# A minibinder against a putative acetyltransferase from Pseudoruegeria

The surface covered by this binder, on a putative acetyltransferase from Pseudoruegeria, combined helices bearing tyrosines and aliphatic side chains, a group of strands, a charged helical patch and a flanking loop. All structures here were predicted, and every binding outcome was computed from them rather than measured.

Target sequence: MTASSASSPPDGGIRPARPADAPRLQAIACRAIDHGYRRFLGNKAVDYYLESGASDREVARHIAHATVAEGEDGLLGFYVVLEDLLHLLIVDPPAQGRGVGAQLLRAAEAAIAAEGHARARLEIHAGNEAAQRFYARHGWQDAGFLADPDGLARRLRMEKHL

Starting binder sequence: MSFFFFIKVSSYILLFLAFAQFLEENPDVDDSALDYFEDIDFDEADEEGRDMRELLRRLIRRFRRRRR

In silico complex, binder last:
């Protein structure tokens, strides 16, 4: 009907999650936590968390509002935003180092702005200096530590004016 | 080559994992300290907060059994 291209867009890119994505997103989250948090938070803690099913429950809680990055070989990662909060940003470990995180972050920022928020916020482990540098490169600024019981968690707030 | 790990998980997960690591690093922590940690109050209006509180209480019970 239209004069636009008859071919499909290339595979990959940013799209809303579908219910059928749930097992793959849950697997991505488990791999990312397994791969990325043991050195900060210990093997037994990560084992308890993953074995409890809490990661799977958290993904299931938010999948209706998740956005995925899809590549030629499958899902690469996803984000969840809750109003002005970047709640989850997770990249499959084999897909890290390929710009997927930056792609998802730019999309999440745009989504928060499109909903009318002037500010985006997130919270990370203060010991994750690589994440802090990543967010800082994208214009996020330190906004102080959360008050934690006995100072154990060391959670850092970051914010960005959109 | 080390890759950037910019993974962002929820704030309650970080709190739980930090406590679990504390128990791993302090196997001789006494019951009065554990009682104090069982009173940590995750936000009950938040479904994840309720989930993490129950998980924490299970972890403390398991830790106590191993020490007996």
């Amino acid at each position: 009907m239209t004069a636009s291209s008859a071919s499909s867009p290339p595979d990959g890119g940013i799209r809303p999650a579908r219910p059928a994505d749930a097992p793959r997103l849950q697997a991505i989250a488990c791999r990312a936590i397994d791969h990325g948090y043991r050195r900060f938070l210990g093997n037994k803690a990560v084992d308890y968390y993953l074995e409890s099913g809490a990661s799977d429950r958290e993904v299931a809680r938010h999948i209706a509002h998740a956005t995925v990055a899809e590549g030629e070989d499958g899902l690469l990662g996803f984000y969840v935003v809750l109003e002005d909060l970047l709640h989850l940003l997770i990249v499959d470990p084999p897909a890290q180092g390929r710009g997927v995180g930056a792609q998802l972050l730019r999309a999440a920022e745009a989504a928060i702005a499109a909903e009318g928020h002037a500010r985006a916020r997130l919270e990370i482990h203060a010991g994750n200096e690589a994440a802090q540098r990543f967010y800082a490169r994208h214009g996020w600024q330190d906004a102080g530590f959360l008050a934690d019981p006995d100072g154990l968690a060391r959670r850092l707030r970051m914010e960005k004016h959109l | 080559m080390s890759f950037f790990f910019f993974i962002k998980v929820s704030s309650y997960i970080l709190l739980f994992l930090a406590f679990a690591q504390f128990l791993e690093e302090n196997p001789d922590v006494d019951d009065s300290a554990l009682d104090y940690f069982e009173d940590i109050d995750f936000d009950e209006a938040d479904e994840e907060g309720r989930d993490m509180r129950e998980l924490l209480r299970r972890l403390i019970r398991r830790f106590r059994r191993r020490r007996r």

The 68-residue binder had an N-terminal loop and three helices. A script chose the replacements, and each trial was built on and compared with the baseline, meaning the best design up to that point.

## Helix 1 and the N-terminal loop

Trial 1 made Phe16→Tyr/Leu17→Asn in helix 1. Phe16 had rested on target Tyr48 and Tyr49, and Leu17 among target Leu41, Ala45, Val46 and Tyr49. In the model, the pair appeared to leave the binder far worse at binding. No reliable bound arrangement emerged. Burying a polar amide in a hydrophobic patch was a plausible cause, although the added hydroxyl may also have mattered.

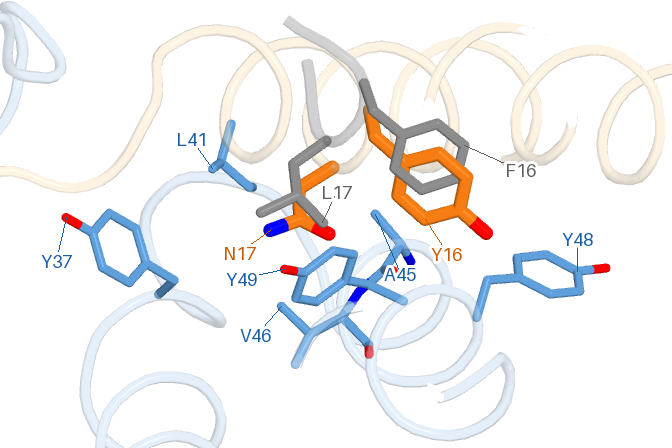
Phe16→Tyr/Leu17→Asn overlaid near target Leu41, Tyr48 and Tyr49, with old side chains gray, new ones orange and target residues blue. Dashes in these pictures mark polar contacts in a single prediction; the discussion ignores those that don't recur across predictions.

Trial 2 combined Ile7→Glu/Leu55→Lys. Ile7, in the loop, had contacted target Ala32 and Tyr37, while Leu55, in helix 3, had met target Ser52. Predicted binding dropped sharply, and the binder's position became uncertain. Both replacements put a charge where a nonpolar side chain had met the target, which probably made it costlier to exclude water.

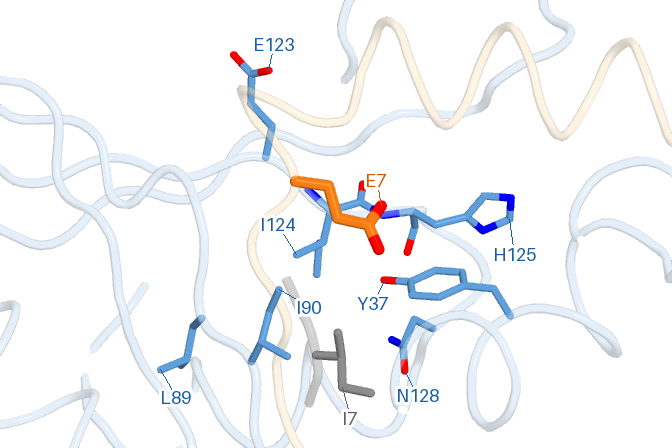
Ile7→Glu overlaid near target Tyr37, Leu89 and Glu123.

## The polar contacts and the face of helix 1

Trial 3 introduced Asp51→Asn/Arg66→Gln in helix 3. Asp51 had formed salt bridges with target Arg57 and Arg61, whereas Arg66 had no consistent partner. With these replacements, the binder was expected to bind much worse. It could not be placed reliably. Losing the negative charge beside two arginines seemed the likelier explanation.

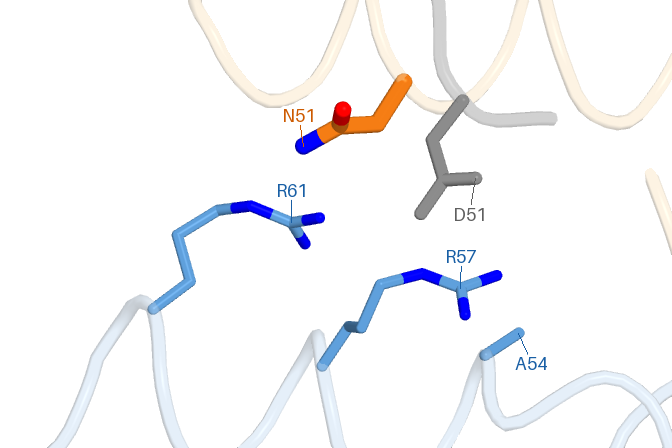
Asp51→Asn beside target Ala54, Arg57 and Arg61.

Trial 4 tested Leu14→Val/Ala20→Trp. Leu14 had nestled among target Tyr37, Ile124, His125 and Arg155, and Ala20 had faced target Ala45. The modelled binder appeared worse at binding, and its contacts could not be assigned. Valine may have underfilled the pocket or weakened the helix, and tryptophan may have crowded a close approach.

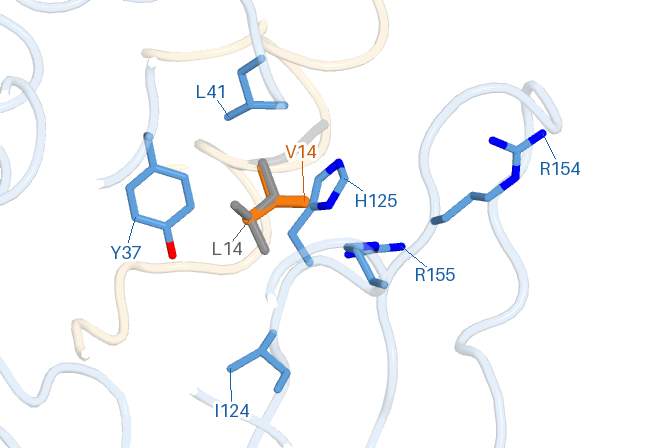
Leu14→Val among target Tyr37, Ile124, His125 and Arg155.

Trial 5 made Phe6→Leu/Ser11→Ala. Phe6 had lain against target Val91, Gly101, Ala131 and Phe134, and Ser11 had hydrogen-bonded to target Glu123 and Arg155. Computed binding fell steeply, leaving no dependable picture of the complex. Alanine lacks serine's hydroxyl and leucine offers less surface than phenylalanine, but this trial alone could not separate the two effects.

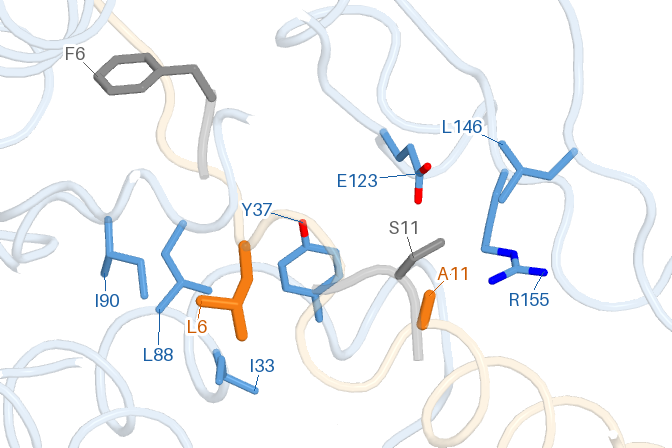
Phe6→Leu/Ser11→Ala overlaid near target Tyr37, Ile90, Glu123 and Arg155.

Trial 6 paired Ser11→Asn/Asp51→Gln, changing the serine bonded to target Glu123 and Arg155 and the aspartate bridging target Arg57 and Arg61. The binder was predicted to bind far worse and found no settled position. Although both amides can form hydrogen bonds, their extra length and the lost charge at position 51 probably fitted these sites poorly.

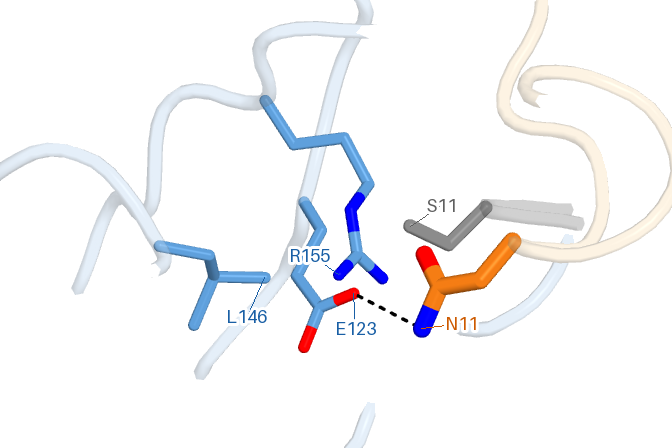
Ser11→Asn beside target Glu123, Leu146 and Arg155.

## The N-terminal segment and helix 3

Trial 7, still on the starting design, made Phe6→Leu/Leu59→Tyr. Phe6 had occupied the site around target Val91 and Phe134, and Leu59 had leaned on target Tyr48. In the model, the pair appeared to make the binder better at binding, and it became the baseline. Leu6 only grazed target Leu89, Ile90, Gln96 and Ala131, while Tyr59 kept the Tyr48 contact. Binder Glu48 gained contact with target Arg61, and binder Leu55 left target Ser52. Aromatic packing at position 59 may have helped, though it was not tested alone. The result also cast suspicion on Ser11→Ala in trial 5.

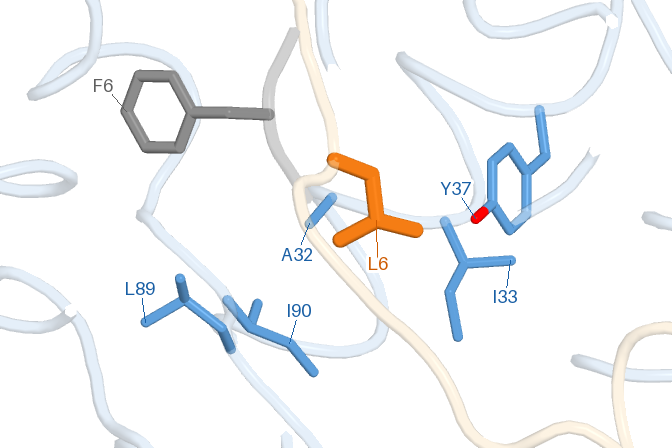
Phe6→Leu overlaid near target Tyr37, Leu89 and Ile90.

Trial 8 introduced Ser11→Glu/Glu24→Gln. Ser11 had retained its bonds to target Glu123 and Arg155, and Glu24 had formed a salt bridge with target Lys44. Predicted binding dropped. Glu11 brought its negative charge close to target Glu123, and Gln24 merely brushed target Gly42 and Ala45. Repulsion at one site and a lost ion pair at the other could both have contributed.

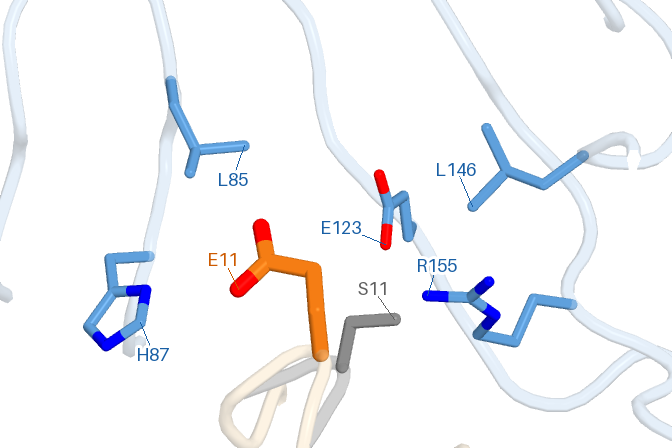
Ser11→Glu near target His87, Glu123 and Arg155.

Trial 9 tested Phe4→Tyr/Leu55→Phe. In the baseline, Phe4 had touched target His35, and Leu55 target Tyr48. Given these replacements, the binder was expected to bind much worse. No trustworthy arrangement was obtained, and the earlier contacts did not explain so large a loss from fairly conservative changes.

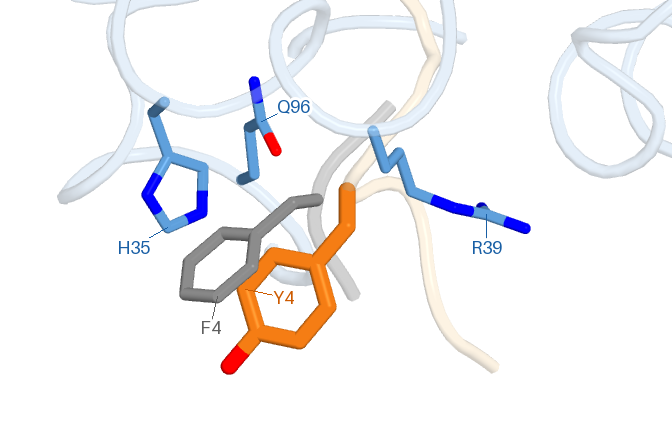
Phe4→Tyr near target His35, Arg39 and Gln96.

Trial 10 made Phe5→Gly/Glu48→Thr. Phe5 had contacted target Phe134 and bonded through its backbone to target Gln96. Glu48 had touched target Arg61 and hydrogen-bonded to target His87, while lying near the like charge of target Glu58. The modelled binder appeared far better at binding, and both replacements were carried forward. Thr48 hydrogen-bonded to target Glu58 and Arg61, whereas Gly5 hardly reached Gln96. Binder Ile13 and Asp51 gained packing against target Glu58 and Arg61, respectively. Exchanging repulsion for hydrogen bonds was the most evident explanation, although a more flexible loop may have shared the credit.

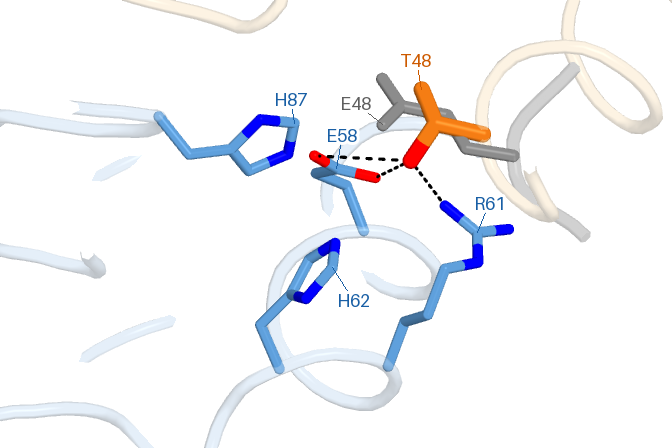
Glu48→Thr among target Glu58, Arg61, His62 and His87.

Trial 11 combined Phe4→Arg/Lys8→Glu. Phe4 had by then only skimmed target Gln96 and Ala130. Lys8 had reached into the strands, hydrogen-bonding to the backbone of target Leu86, His87 and Glu123. Computed binding fell. Arg4 stayed just as peripheral, and Glu8 kept only the packing and backbone pairing with target Leu89. The loss probably arose at position 8, since an ammonium group can donate hydrogen bonds to backbone carbonyls and a carboxylate cannot.

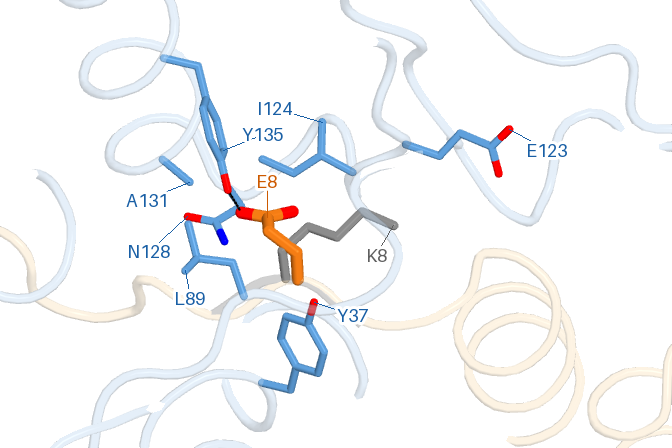
Lys8→Glu near target Leu89, Glu123 and Tyr135.

Trial 12 introduced Gly5→Leu/Arg58→Met, at residues that had made only glancing contact with target Gln96 and Tyr48, respectively. The binder was predicted to bind about as well as before, so the baseline stood. Leu5 reached target Gly36, Phe40 and Ala130, while Met58 remained at the edge of Tyr48. The added loop contacts brought no apparent net benefit.

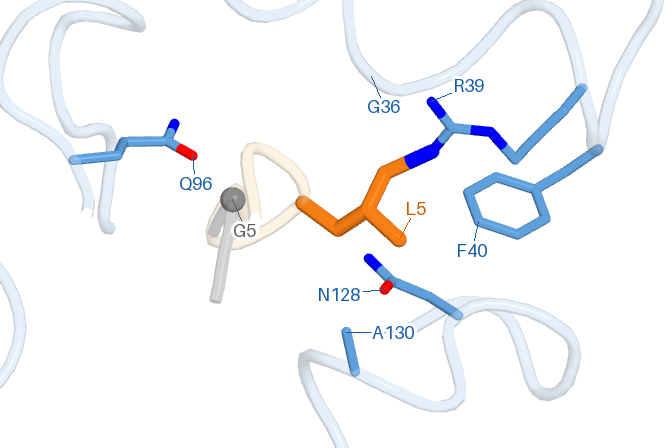
Gly5→Leu near target Gly36, Phe40 and Ala130.

## The binder helices and the target loop around Asp150

Trial 13 made Leu15→Phe/Phe16→Glu. Leu15 had lain along target Arg155, and Phe16 against target Tyr48 and Tyr49. In the model, these replacements left the binder far worse at binding, with no well-defined placement. As in trial 1, a more polar residue at position 16 may have suited the two tyrosines poorly, but both trials carried a second change.

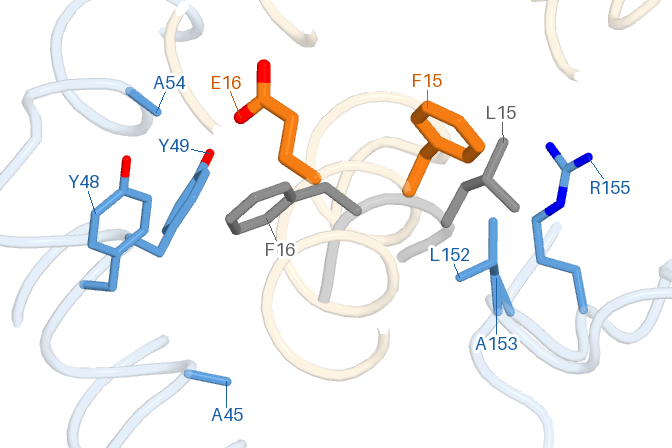
Leu15→Phe/Phe16→Glu near target Tyr48, Tyr49 and Arg155.

Trial 14 tested Tyr36→Trp/Asp51→Trp. Tyr36, in helix 2, had rested on target Pro149, and Asp51 had still bridged target Arg57 and Arg61. Predicted binding dropped heavily, and the new contacts were too uncertain to read. This third large loss on replacing Asp51, each with a different companion, suggested that its carboxylate mattered.

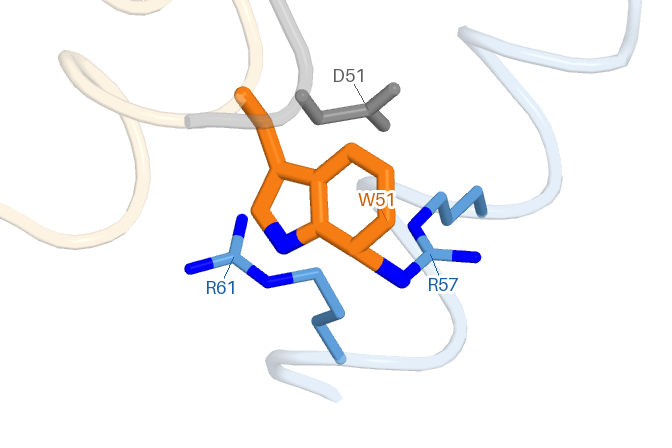
Asp51→Trp beside target Arg57 and Arg61.

Trial 15 paired Ser11→Ala/Phe19→Tyr. Ser11 had bonded to target Glu123 and, through its backbone, to target Arg155, while Phe19 had covered target Leu152. The binder was expected to bind far worse and had no clear position on the target. Together with trial 5, this pointed to the missing serine hydroxyl, without excluding a cost from Tyr19.

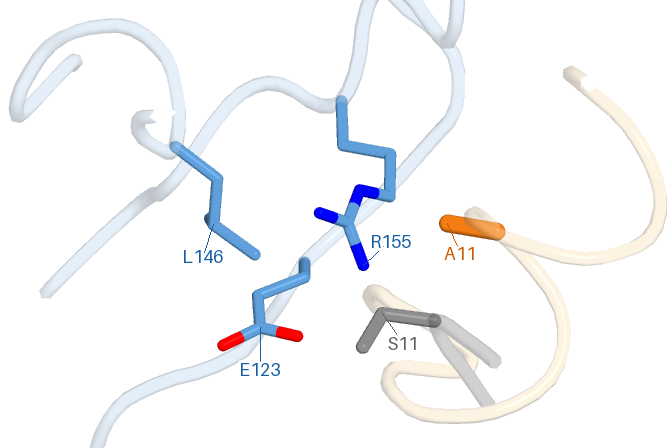
Ser11→Ala overlaid near target Glu123, Leu146 and Arg155.

Trial 16 made Ala18→Ile/Tyr36→Arg. Ala18 had touched target Ala153, and Tyr36 target Pro149. The modelled binder appeared better at binding, and both replacements were kept. Ile18 fitted against target His125, Arg154 and Arg155, and Arg36 formed a salt bridge with target Asp150. Binder Leu17 also reached target Tyr37, and binder Phe19 reached target Pro149. Fuller packing, the new charge pair or both could have accounted for the gain.

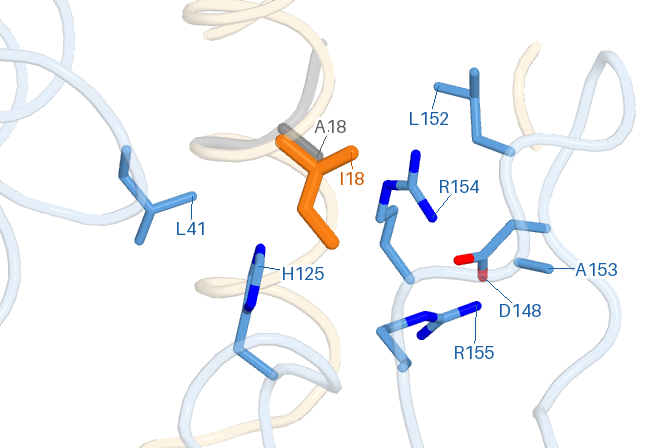
Ala18→Ile among target His125, Ala153, Arg154 and Arg155.

## The whole interface

The best design came from trial 16 and carried Phe5→Gly/Phe6→Leu/Ala18→Ile/Tyr36→Arg/Glu48→Thr/Leu59→Tyr. It was predicted to bind far better than the starting design, with a confidently modelled interface.

Final binder sequence: MSFFGLIKVSSYILLFLIFAQFLEENPDVDDSALDRFEDIDFDEADETGRDMRELLRRYIRRFRRRRR

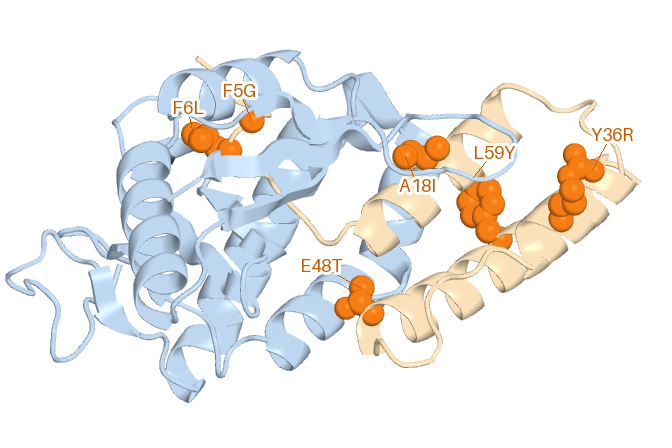
The final complex, with the target pale blue, the binder pale orange and side chains that differ from the start as orange spheres.

Because replacements came in pairs, preferences at single positions remained inferences. The predictions favored a hydrophobic face on helix 1, with Leu14 and Leu17 near target Tyr37, Phe16 on target Tyr48 and Tyr49, Ile18 against target His125, and Phe19 on target Leu152. Binder Ile7, Leu55 and Tyr59 extended this packing, while position 5 accepted either glycine or leucine.

Around that face, the predictions favored closely matched polar groups: lysine at 8 for the backbone of the target's strands, serine at 11 for target Glu123 and Arg155, arginine at 36 for target Asp150, threonine at 48 for target Glu58 and Arg61, and aspartate at 51 for target Arg57 and Arg61. They disfavored designs that put polar side chains into the hydrophobic contacts, placed acids beside target Glu58 or Glu123, combined a smaller residue at 14 with a bulky one at 20, or gave up binder Lys8, Ser11 or Asp51.